# Reading an antibody interface on ribosomal protein bS16

Our target was bS16, a protein of the small ribosomal subunit, from a Candidatus Acetothermia bacterium. The site combined helical faces with an exposed strand and neighboring loops.

Target sequence: MAAKIRLKKVGRKGQASYRVVVLDGRKPRDAKVVDDLGFYDPKTDPATYEVKNDAALKWLMDGAKATSAVRDILSRAGVMAAWDAAKREQVASKGK

Starting antibody Fv: VH: QVQLVQSEAEVKKPGSSVKVSCKASGGSFLYLMISWVRQAPGQGLEWMGGIIPVANLTNYAQKFQGRVTITADKSTSTAYMELSSLRSEDTAVYYCARGNELSVSSGGNVFAYWGQGTLVTVSS VL: DIQMTQSPSSLSASVGDRVTITCRASQSIWSSRNWYQQKPGKAPKLLIYAASRLDSGVPSRFSGSGSGTDFTLTISSLQPEDFATYYCQQGTWDSATFGQGTKVEIK

This is the structural model for those sequences.
């Protein structure tokens, strides 16, 4: 099962903030956080986030699946562009 | 511990090219952008461009588009910056720089680690 | 193109003074907001990233704040080793722009 990258809600009621976490792709109830990539705070204007771009890119390259919310964050961080370029590079080298 | 070690100073004639190297050690090379920043004598800092090595993804500042080529050799963990059609105003210290693993998520470039700088002198 | 303007271009101050340097972007953009210190003959050193986060080993007398087009670096009590040139920098994942620098000199 592929690992998943998703937002994990933290903080108290009405003051939600999020961690960007990687979960083992096994059963959702038993999924363990295997990496913590950073945070997302939607309450600021503009919203703020801090993400370990190298770790995020590596997880995507290793086949992890990001939720749509995480993909939006990673797109703003340039990680999705780098992942797409890396995928094209891999396809080109295998076609030899 | 991350270290960036650059090639030695060079003296070049106008119209020629220079290629500066930056060998990375002590951290991730493949997944973080390595940028090039120059500083002319007595002047400020100027970002030239960068590369994400695993993706071979380059971005260049508009001022240098067409004259700068940034590459990476994954097997040696070395990035290169080549600047062509040199002019006297290209005399500067050229730095390579990299973000840390805890890079800022606001989509920004952060330069946590710097090479020692490479002086390129273009004498006319 | 986004321009970054630092204010002031230079200042003279005494040890113990509170120093504030301002950086203004020409347009409101979503970007990282960073501050660097540079001493003559040395590479720049990261002080503040993400507007307010101190880099490892940076003394707590340095602080950063701001949003939108305006960012500030504050040195709460200037020390002898703080006489240097300071640069703001902002950028997206695919770009970066530095301010022109602020030279902090001994009065």
């Amino acid at each position: 099962m592929a690992a998943k990258i998703r937002l994990k809600k933290v903080g108290r009621k009405g003051q939600a903030s999020y961690r960007v976490v990687v979960l083992d792709g096994r059963k959702p109830r038993d999924a363990k956080v295997v990496d913590d990539l950073g945070f997302y705070d939607p309450k600021t204007d503009p919203a703020t986030y801090e993400v370990k771009n190298d770790a995020a890119l590596k997880w995507l390259m290793d086949g992890a699946k990001a939720t749509s919310a995480v993909r939006d964050i990673l797109s703003r961080a340039g990680v999705m562009a780098a992942w797409d370029a890396a995928k094209r590079e891999q396809v080109a080298s295998k076609g030899k | 511990q991350v270290q960036l070690v650059q090639s030695e100073a060079e003296v070049k004639k106008p119209g020629s090219s220079v290629k500066v190297s930056c060998k990375a050690s002590g951290g991730s090379f493949l997944y973080l952008m390595i940028s090039w920043v120059r500083q002319a004598p007595g002047q400020g800092l100027e970002w030239m461009g960068g590369i994400i090595p695993v993706a071979n993804l380059t971005n260049y500042a508009q001022k240098f588009q067409g004259r700068v080529t940034i590459t990476a050799d994954k097997s040696t963990s070395t990035a290169y910056m080549e600047l062509s059609s040199l002019r006297s105003e290209d005399t500067a210290v050229y730095y390579c720089a990299r973000g840390n693993e805890l890079s800022v998520s606001s989509g920004g470039n952060v330069f946590a680690y710097w090479g020692q700088g490479t002086l390129v002198t273009v004498s006319s | 193109d986004i321009q970054m303007t630092q204010s002031p271009s230079s200042l003279s101050a005494s040890v113990g003074d509170r120093v504030t340097i301002t950086c203004r972007a020409s347009q409101s953009i979503w970007s990282s907001r960073n501050w660097y210190q540079q001493k003559p003959g040395k590479a720049p050193k990261l002080l503040i990233y993400a507007a307010s986060r101190l880099d490892s080993g940076v003394p707590s007398r340095f602080s950063g704040s701001g949003s939108g087009t305006d960012f500030t670096l504050t040195i709460s009590s200037l020390q002898p080793e703080d006489f240097a040139t300071y640069y703001c920098q902002q950028g997206t994942w695919d770009s970066a722009t530095f301010g022109q620098g602020t030279k902090v000199e001994i009065k």

Every structure and binding change here was computed, not measured. Numbering ran sequentially along each chain, without an antibody scheme. Each mutant was built on the best design so far, the baseline, and compared with it.

## Heavy Ser28 to Lys and Ser103 to Thr

Applied to the baseline, these swaps were predicted to be binding-neutral. In CDR-H1, Lys28 turned a glancing contact with target Asp54 into a salt bridge. In CDR-H3, Thr103 lost serine's hydrogen bond to the backbone of target Val51. Perhaps the two canceled.

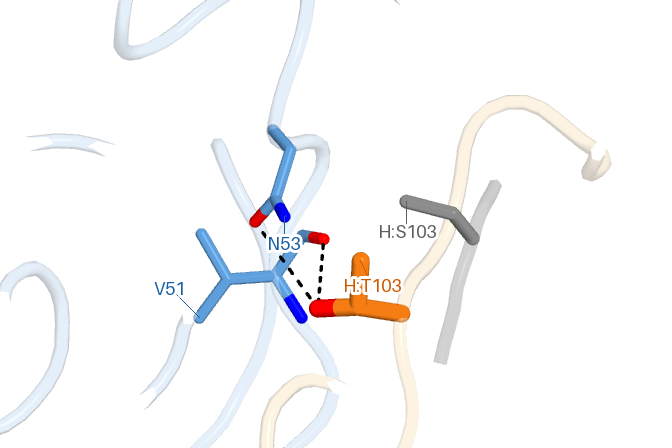
Heavy Ser103 to Thr near target Val51 and Asn53, with the old side chain gray, the new orange and the target blue. The close-ups each come from a single predicted structure, whose polar contacts are dashed; the discussion ignores those that don't recur across predictions.

## Heavy Val54 to Lys and Ser105 to Asp

This mutant's predicted affinity was lower. In CDR-H2, valine had packed against target Leu57, whereas lysine only grazed target Ala86 and Glu89. In CDR-H3, Asp105 kept just one of two hydrogen bonds to target Tyr49. Either loss could have mattered.

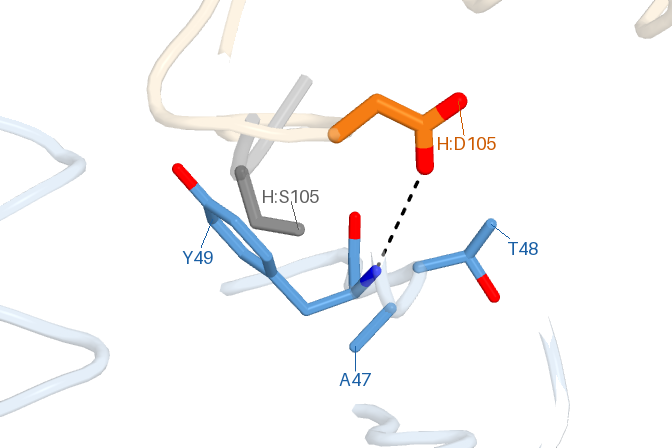
Heavy Ser105 to Asp near target Thr48 and Tyr49, with the old binder overlaid on the new pose.

## Heavy Tyr31 to Phe and light Trp30 to Leu

For complex formation, the computed consequence was no real difference. Phe31 preserved tyrosine's packing on target Asp54, Leu57 and Lys58, suggesting the hydroxyl was dispensable. In CDR-L1, leucine gave up tryptophan's packing on target Pro46, Ala47 and Tyr49, at surprisingly little apparent cost.

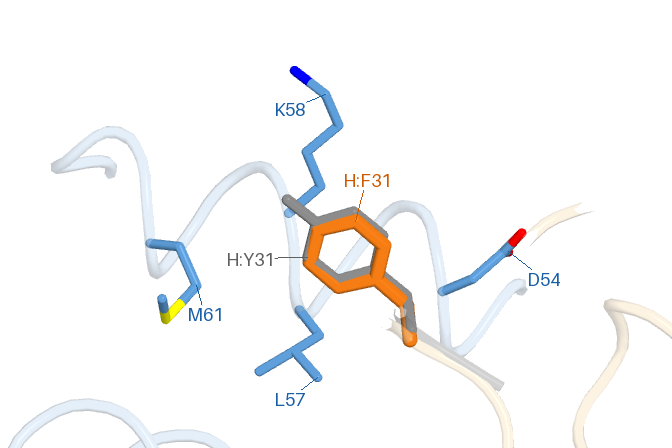
Heavy Tyr31 to Phe beside target Asp54, Leu57 and Lys58.

## Heavy Ala55 to Gly, Leu102 to Ser and Val104 to Pro

So here was the deal: this mutant was predicted to bind better, and it became the baseline. Gly55 loosened alanine's hold on target Ala82, Ala85 and Ala86, and Ser102 lost leucine's contact with target Lys52. But Pro104 nestled against target Glu50, Val51 and Lys52, where valine had made no lasting contact.

Heavy Ser105 moved its backbone pairing from target Tyr49 to Val51, and heavy framework Lys74 gained a salt bridge to target Glu89. Proline may have helped shape CDR-H3, though no swap was isolated.

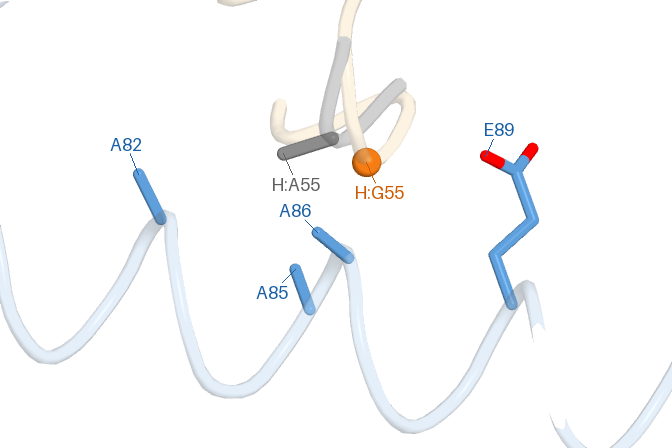
Heavy Ala55 to Gly beside target Ala82, Ala85 and Ala86.

## Heavy Asn56 to Asp and Gly108 to Arg

These swaps made predicted binding weaker. Unlike glycine, Arg108 in CDR-H3 reached target Tyr49 and formed a salt bridge with target Glu50. However, Asp56 in CDR-H2 replaced a hydrogen bond to target Glu89 with opposing negative charges, a repulsion that plausibly outweighed those gains.

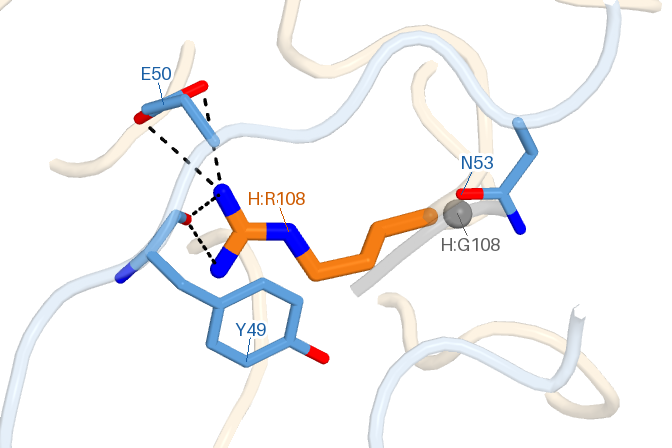
Heavy Gly108 to Arg near target Tyr49 and Glu50.

## Heavy Gly55 to Ala, Ser103 to Ile and Gly108 to Pro

This trio was binding-neutral in the calculation. Ala55 regained its packing on the target's three alanines, but heavy Ile52, Val54 and Asn56 each lost a contact, suggesting a trade within CDR-H2. Position 103 stayed unengaged, and Pro108 merely brushed target Asn53 and Ala77.

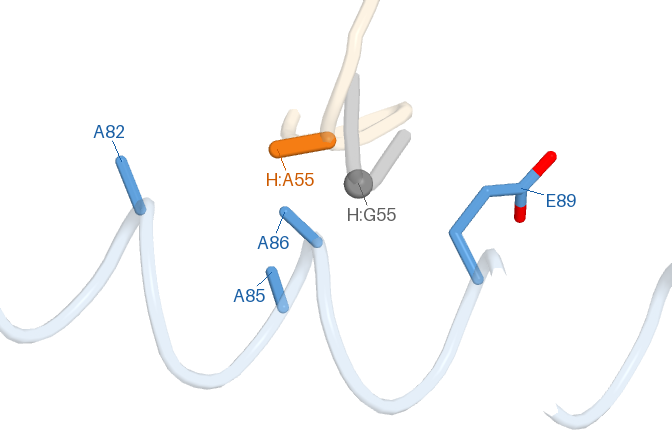
Heavy Gly55 to Ala beside target Ala82, Ala85 and Ala86.

## Heavy Ile52 to Met, Gly55 to Tyr and Asn56 to Gln

Predicted affinity was far lower than the baseline's. Tyr55 rested on target Ala86, but Met52 lost isoleucine's packing on target Ala82, Gln56 lost the hydrogen bond to target Glu89, and the antibody shifted. Three longer side chains may have crowded CDR-H2 against the helix.

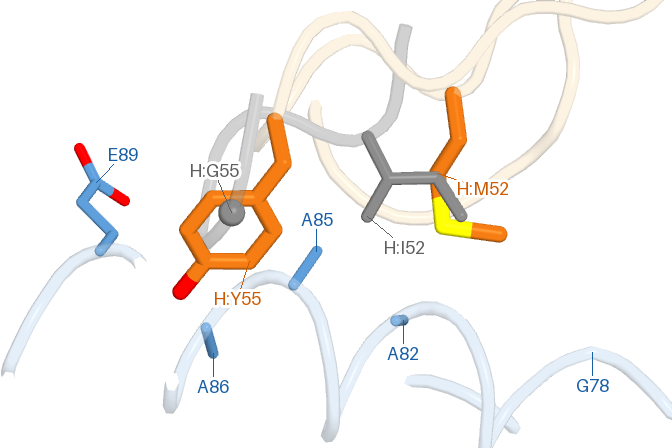
Heavy Gly55 to Tyr and Ile52 to Met near target Ala82 and Ala86.

## Heavy Pro104 to Arg and light Trp93 to Ile

The modelled consequence for complex formation was a large loss. Arg104 kept target Glu50 and Lys52 but released Val51, as did heavy Ser105. In CDR-L3, tryptophan had covered target Ala77, Gly78 and Ala81; isoleucine met target Arg76 and Ala77 instead, and the pose moved. Either ring may have been an anchor.

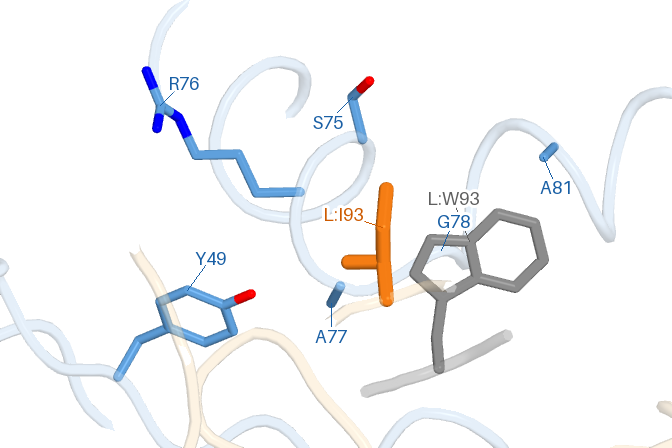
Light Trp93 to Ile near target Arg76, Ala77, Gly78 and Ala81.

## Heavy Tyr31 to Phe and Glu101 to Leu

The story here was worse predicted binding. Phe31 lost contact with target Lys58, and heavy Leu57 slipped off target Ala82. In CDR-H3, Leu101 removed a like-charge encounter with target Asp54 but scarcely touched it. Phe31 had seemed tolerable earlier, so suspicion fell, tentatively, on Leu101.

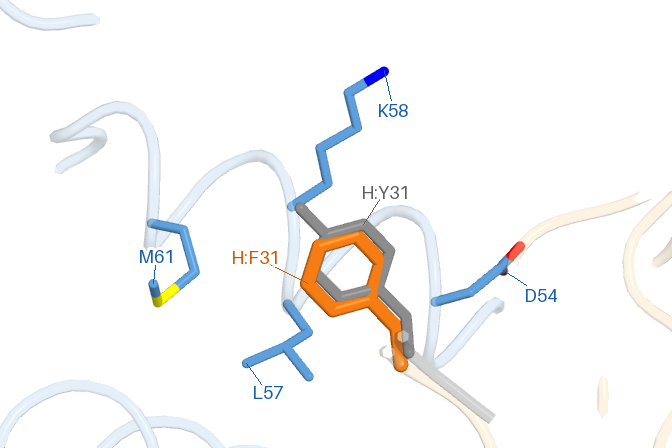
Heavy Tyr31 to Phe beside target Asp54, Leu57 and Lys58.

## Heavy Ile34 to Val and Gly108 to Phe

Together these made predicted binding stronger, and both were carried forward. Position 34 in CDR-H1 stayed clear of the target. Phe108 settled onto target Asn53, Gly78 and Val79, which glycine had left uncovered, so its broad nonpolar ring was the likelier contributor. Heavy Ser106 gained a hydrogen bond to target Asn53's backbone, while heavy Ser105 lost its pairing with target Val51.

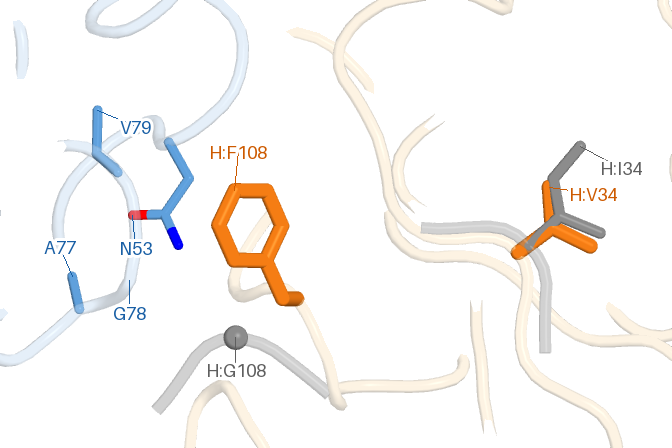
Heavy Gly108 to Phe and Ile34 to Val, with target Asn53, Gly78 and Val79.

## Heavy Asn100 to Asp and Gly107 to Ser

These CDR-H3 swaps were computed to be binding-neutral. Neither residue at 100 engaged the target, and Ser107 skimmed target Val51 and Asn53, adding little to glycine's faint contact.

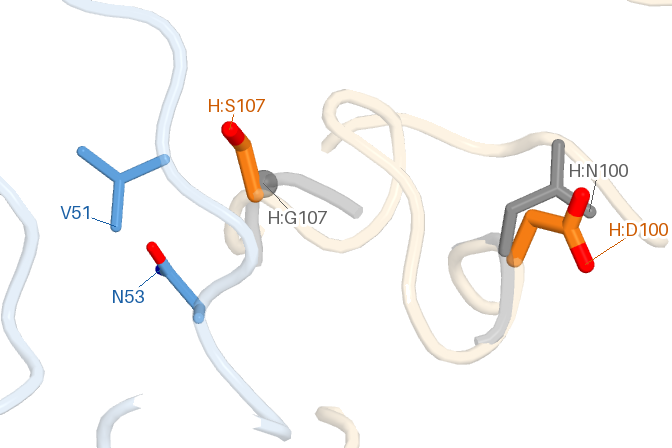
Heavy Gly107 to Ser and Asn100 to Asp, with target Val51 and Asn53.

## Heavy Ile52 to Met and Glu101 to Arg, light Arg53 to His

This mutant's expected affinity was lower. Met52 loosened the packing on target Ala82, and Arg101, despite its complementary charge, formed no salt bridge with target Asp54. In CDR-L2, His53 reduced arginine's salt bridge with target Glu50 to a hydrogen bond. New contacts elsewhere apparently failed to compensate.

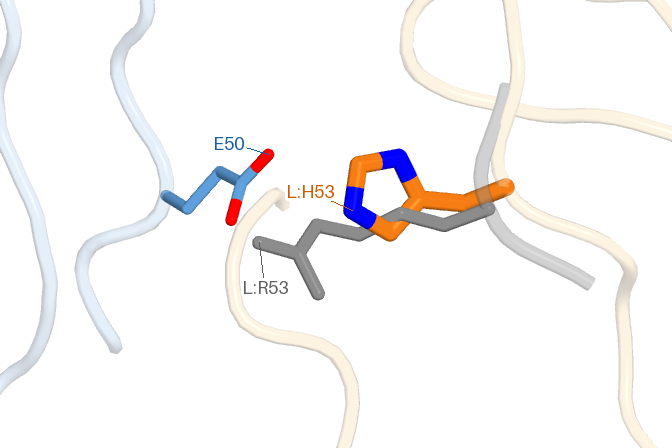
Light Arg53 to His beside target Glu50.

## Heavy Gly55 to Tyr and light Ser28 to Val

The predicted consequence was a loss in complex formation. Tyr55 left glycine's spot near target Ala86 for target Leu57 and Met61. The antibody shifted, pulling heavy Tyr31 and Ile52 from their partners, again suggesting too much bulk at 55. Light Val28 lost only a faint touch on target Pro46.

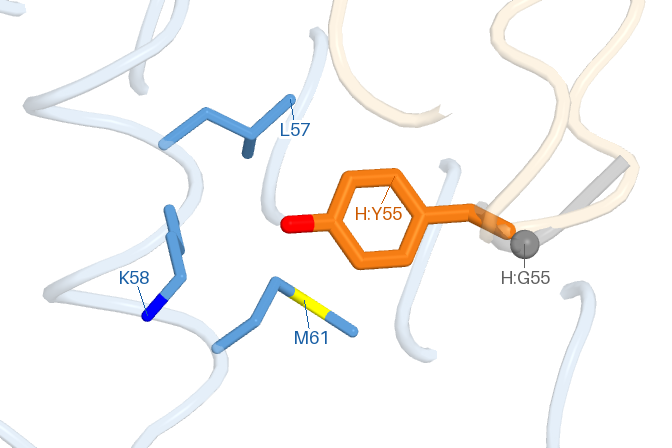
Heavy Gly55 to Tyr near target Leu57 and Met61, with the old binder overlaid on the new pose.

## Heavy Leu32 to Ile and light Ser31 to Ala

Here was the upshot: predicted binding stayed about the same. In CDR-H1, Ile32 packed on target Asp54 as its isomer had, and light position 31 made no persistent contact either way.

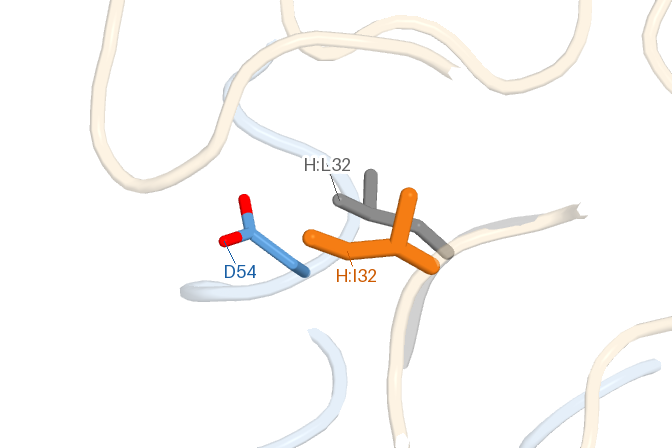
Heavy Leu32 to Ile beside target Asp54.

## Heavy Ser102 to Leu, Ser103 to Ile and Ser106 to Pro

These swaps made modelled binding weaker. Leu102 lost a backbone hydrogen bond to target Asp54, and Ile103 drifted from the target. Pro106 traded a hydrogen bond to target Asn53 for packing on target Tyr49. Neighbors gained hydrogen bonds, so the contacts did not fully explain the decline.

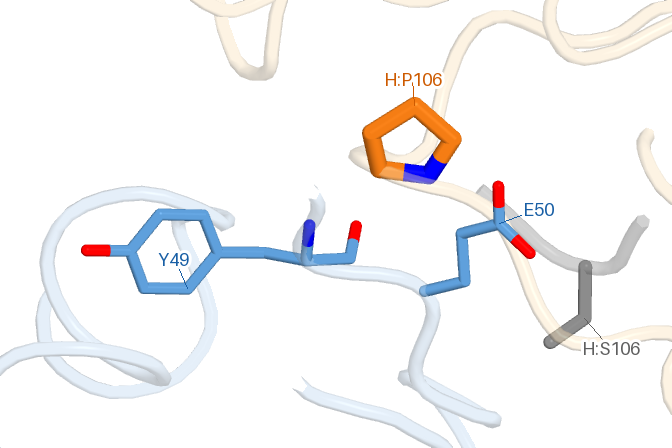
Heavy Ser106 to Pro near target Tyr49 and Glu50, with the old binder overlaid on the new pose.

## Heavy Tyr31 to Asn and Ser102 to Thr

This pair was predicted to disfavor binding sharply. Asn31 hydrogen-bonded to target Asp54 and still met target Leu57, but lost target Lys58. Thr102 gave up the backbone bond to target Asp54. A small amide was probably a poor substitute for an aromatic surface, though threonine could have shared the blame.

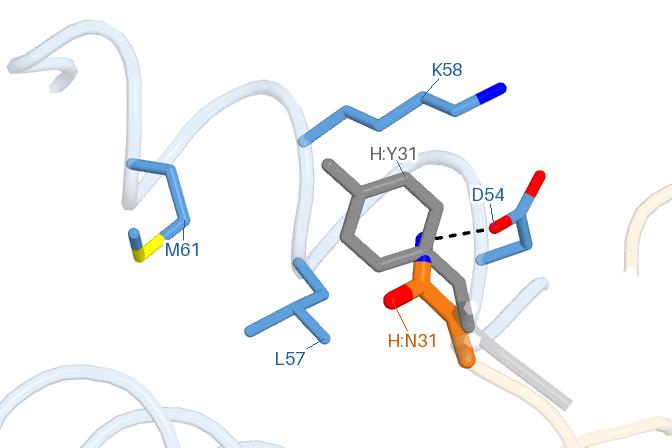
Heavy Tyr31 to Asn beside target Asp54, Leu57 and Lys58.

## Heavy Ser103 to Ile and light Asp94 to Pro

Predicted affinity was higher, and both swaps stayed. Ile103, like serine, only grazed target Val51 and Lys52, and position 94 in CDR-L3 never engaged the target. Nearby, heavy Pro104 gained packing on target Gly38 and Val51, and heavy Ser105 recovered its backbone pairing, although heavy Ser106 released target Asn53. The benefit was presumably indirect, perhaps through loop shape; Ile103 had brought no gain in earlier combinations.

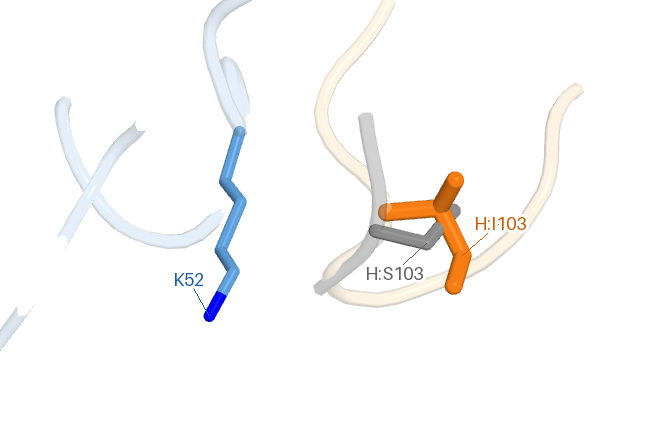
Heavy Ser103 to Ile near target Lys52.

## The final design and the target's preferences

That mutant was the overall best, with a confidently modelled interface and far better predicted binding than the start. It carried heavy Val34, Gly55, Ser102, Ile103, Pro104 and Phe108, plus light Pro94.

Final sequences: VH: QVQLVQSEAEVKKPGSSVKVSCKASGGSFLYLMVSWVRQAPGQGLEWMGGIIPVGNLTNYAQKFQGRVTITADKSTSTAYMELSSLRSEDTAVYYCARGNESIPSSGFNVFAYWGQGTLVTVSS VL: DIQMTQSPSSLSASVGDRVTITCRASQSIWSSRNWYQQKPGKAPKLLIYAASRLDSGVPSRFSGSGSGTDFTLTISSLQPEDFATYYCQQGTWPSATFGQGTKVEIK

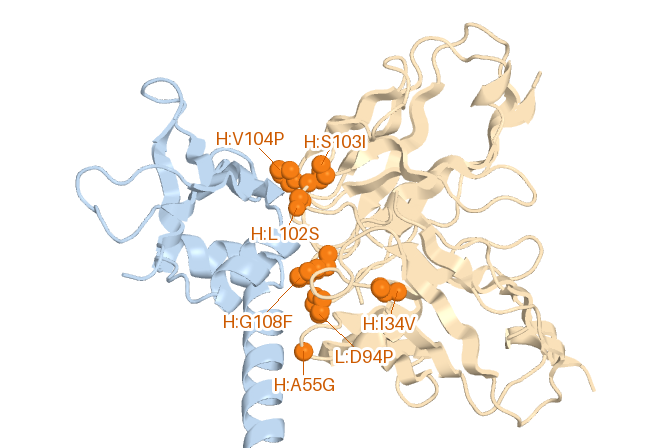
The final complex, target pale blue and binder pale orange, with side chains that differ from the start as orange spheres.

Because swaps came in groups, single-position lessons remained inferences. The predictions favored aromatic cover from heavy Tyr31 over target Asp54, Leu57 and Lys58, and from heavy Phe108 and light Trp93 around target Gly78. Along the target's strand, they favored heavy Pro104 for packing, with serines at 102, 105 and 106 making hydrogen bonds there and nearby.

The alanine-rich helix suited aliphatic heavy Ile52, Val54 and Leu57, with something small at 55. Target Glu89 paired with heavy Asn56 and Lys74, and target Glu50 with light Arg53. The predictions argued against bulk at heavy 55, an acid facing target Glu89, and giving up close packing for a charge that merely looked complementary.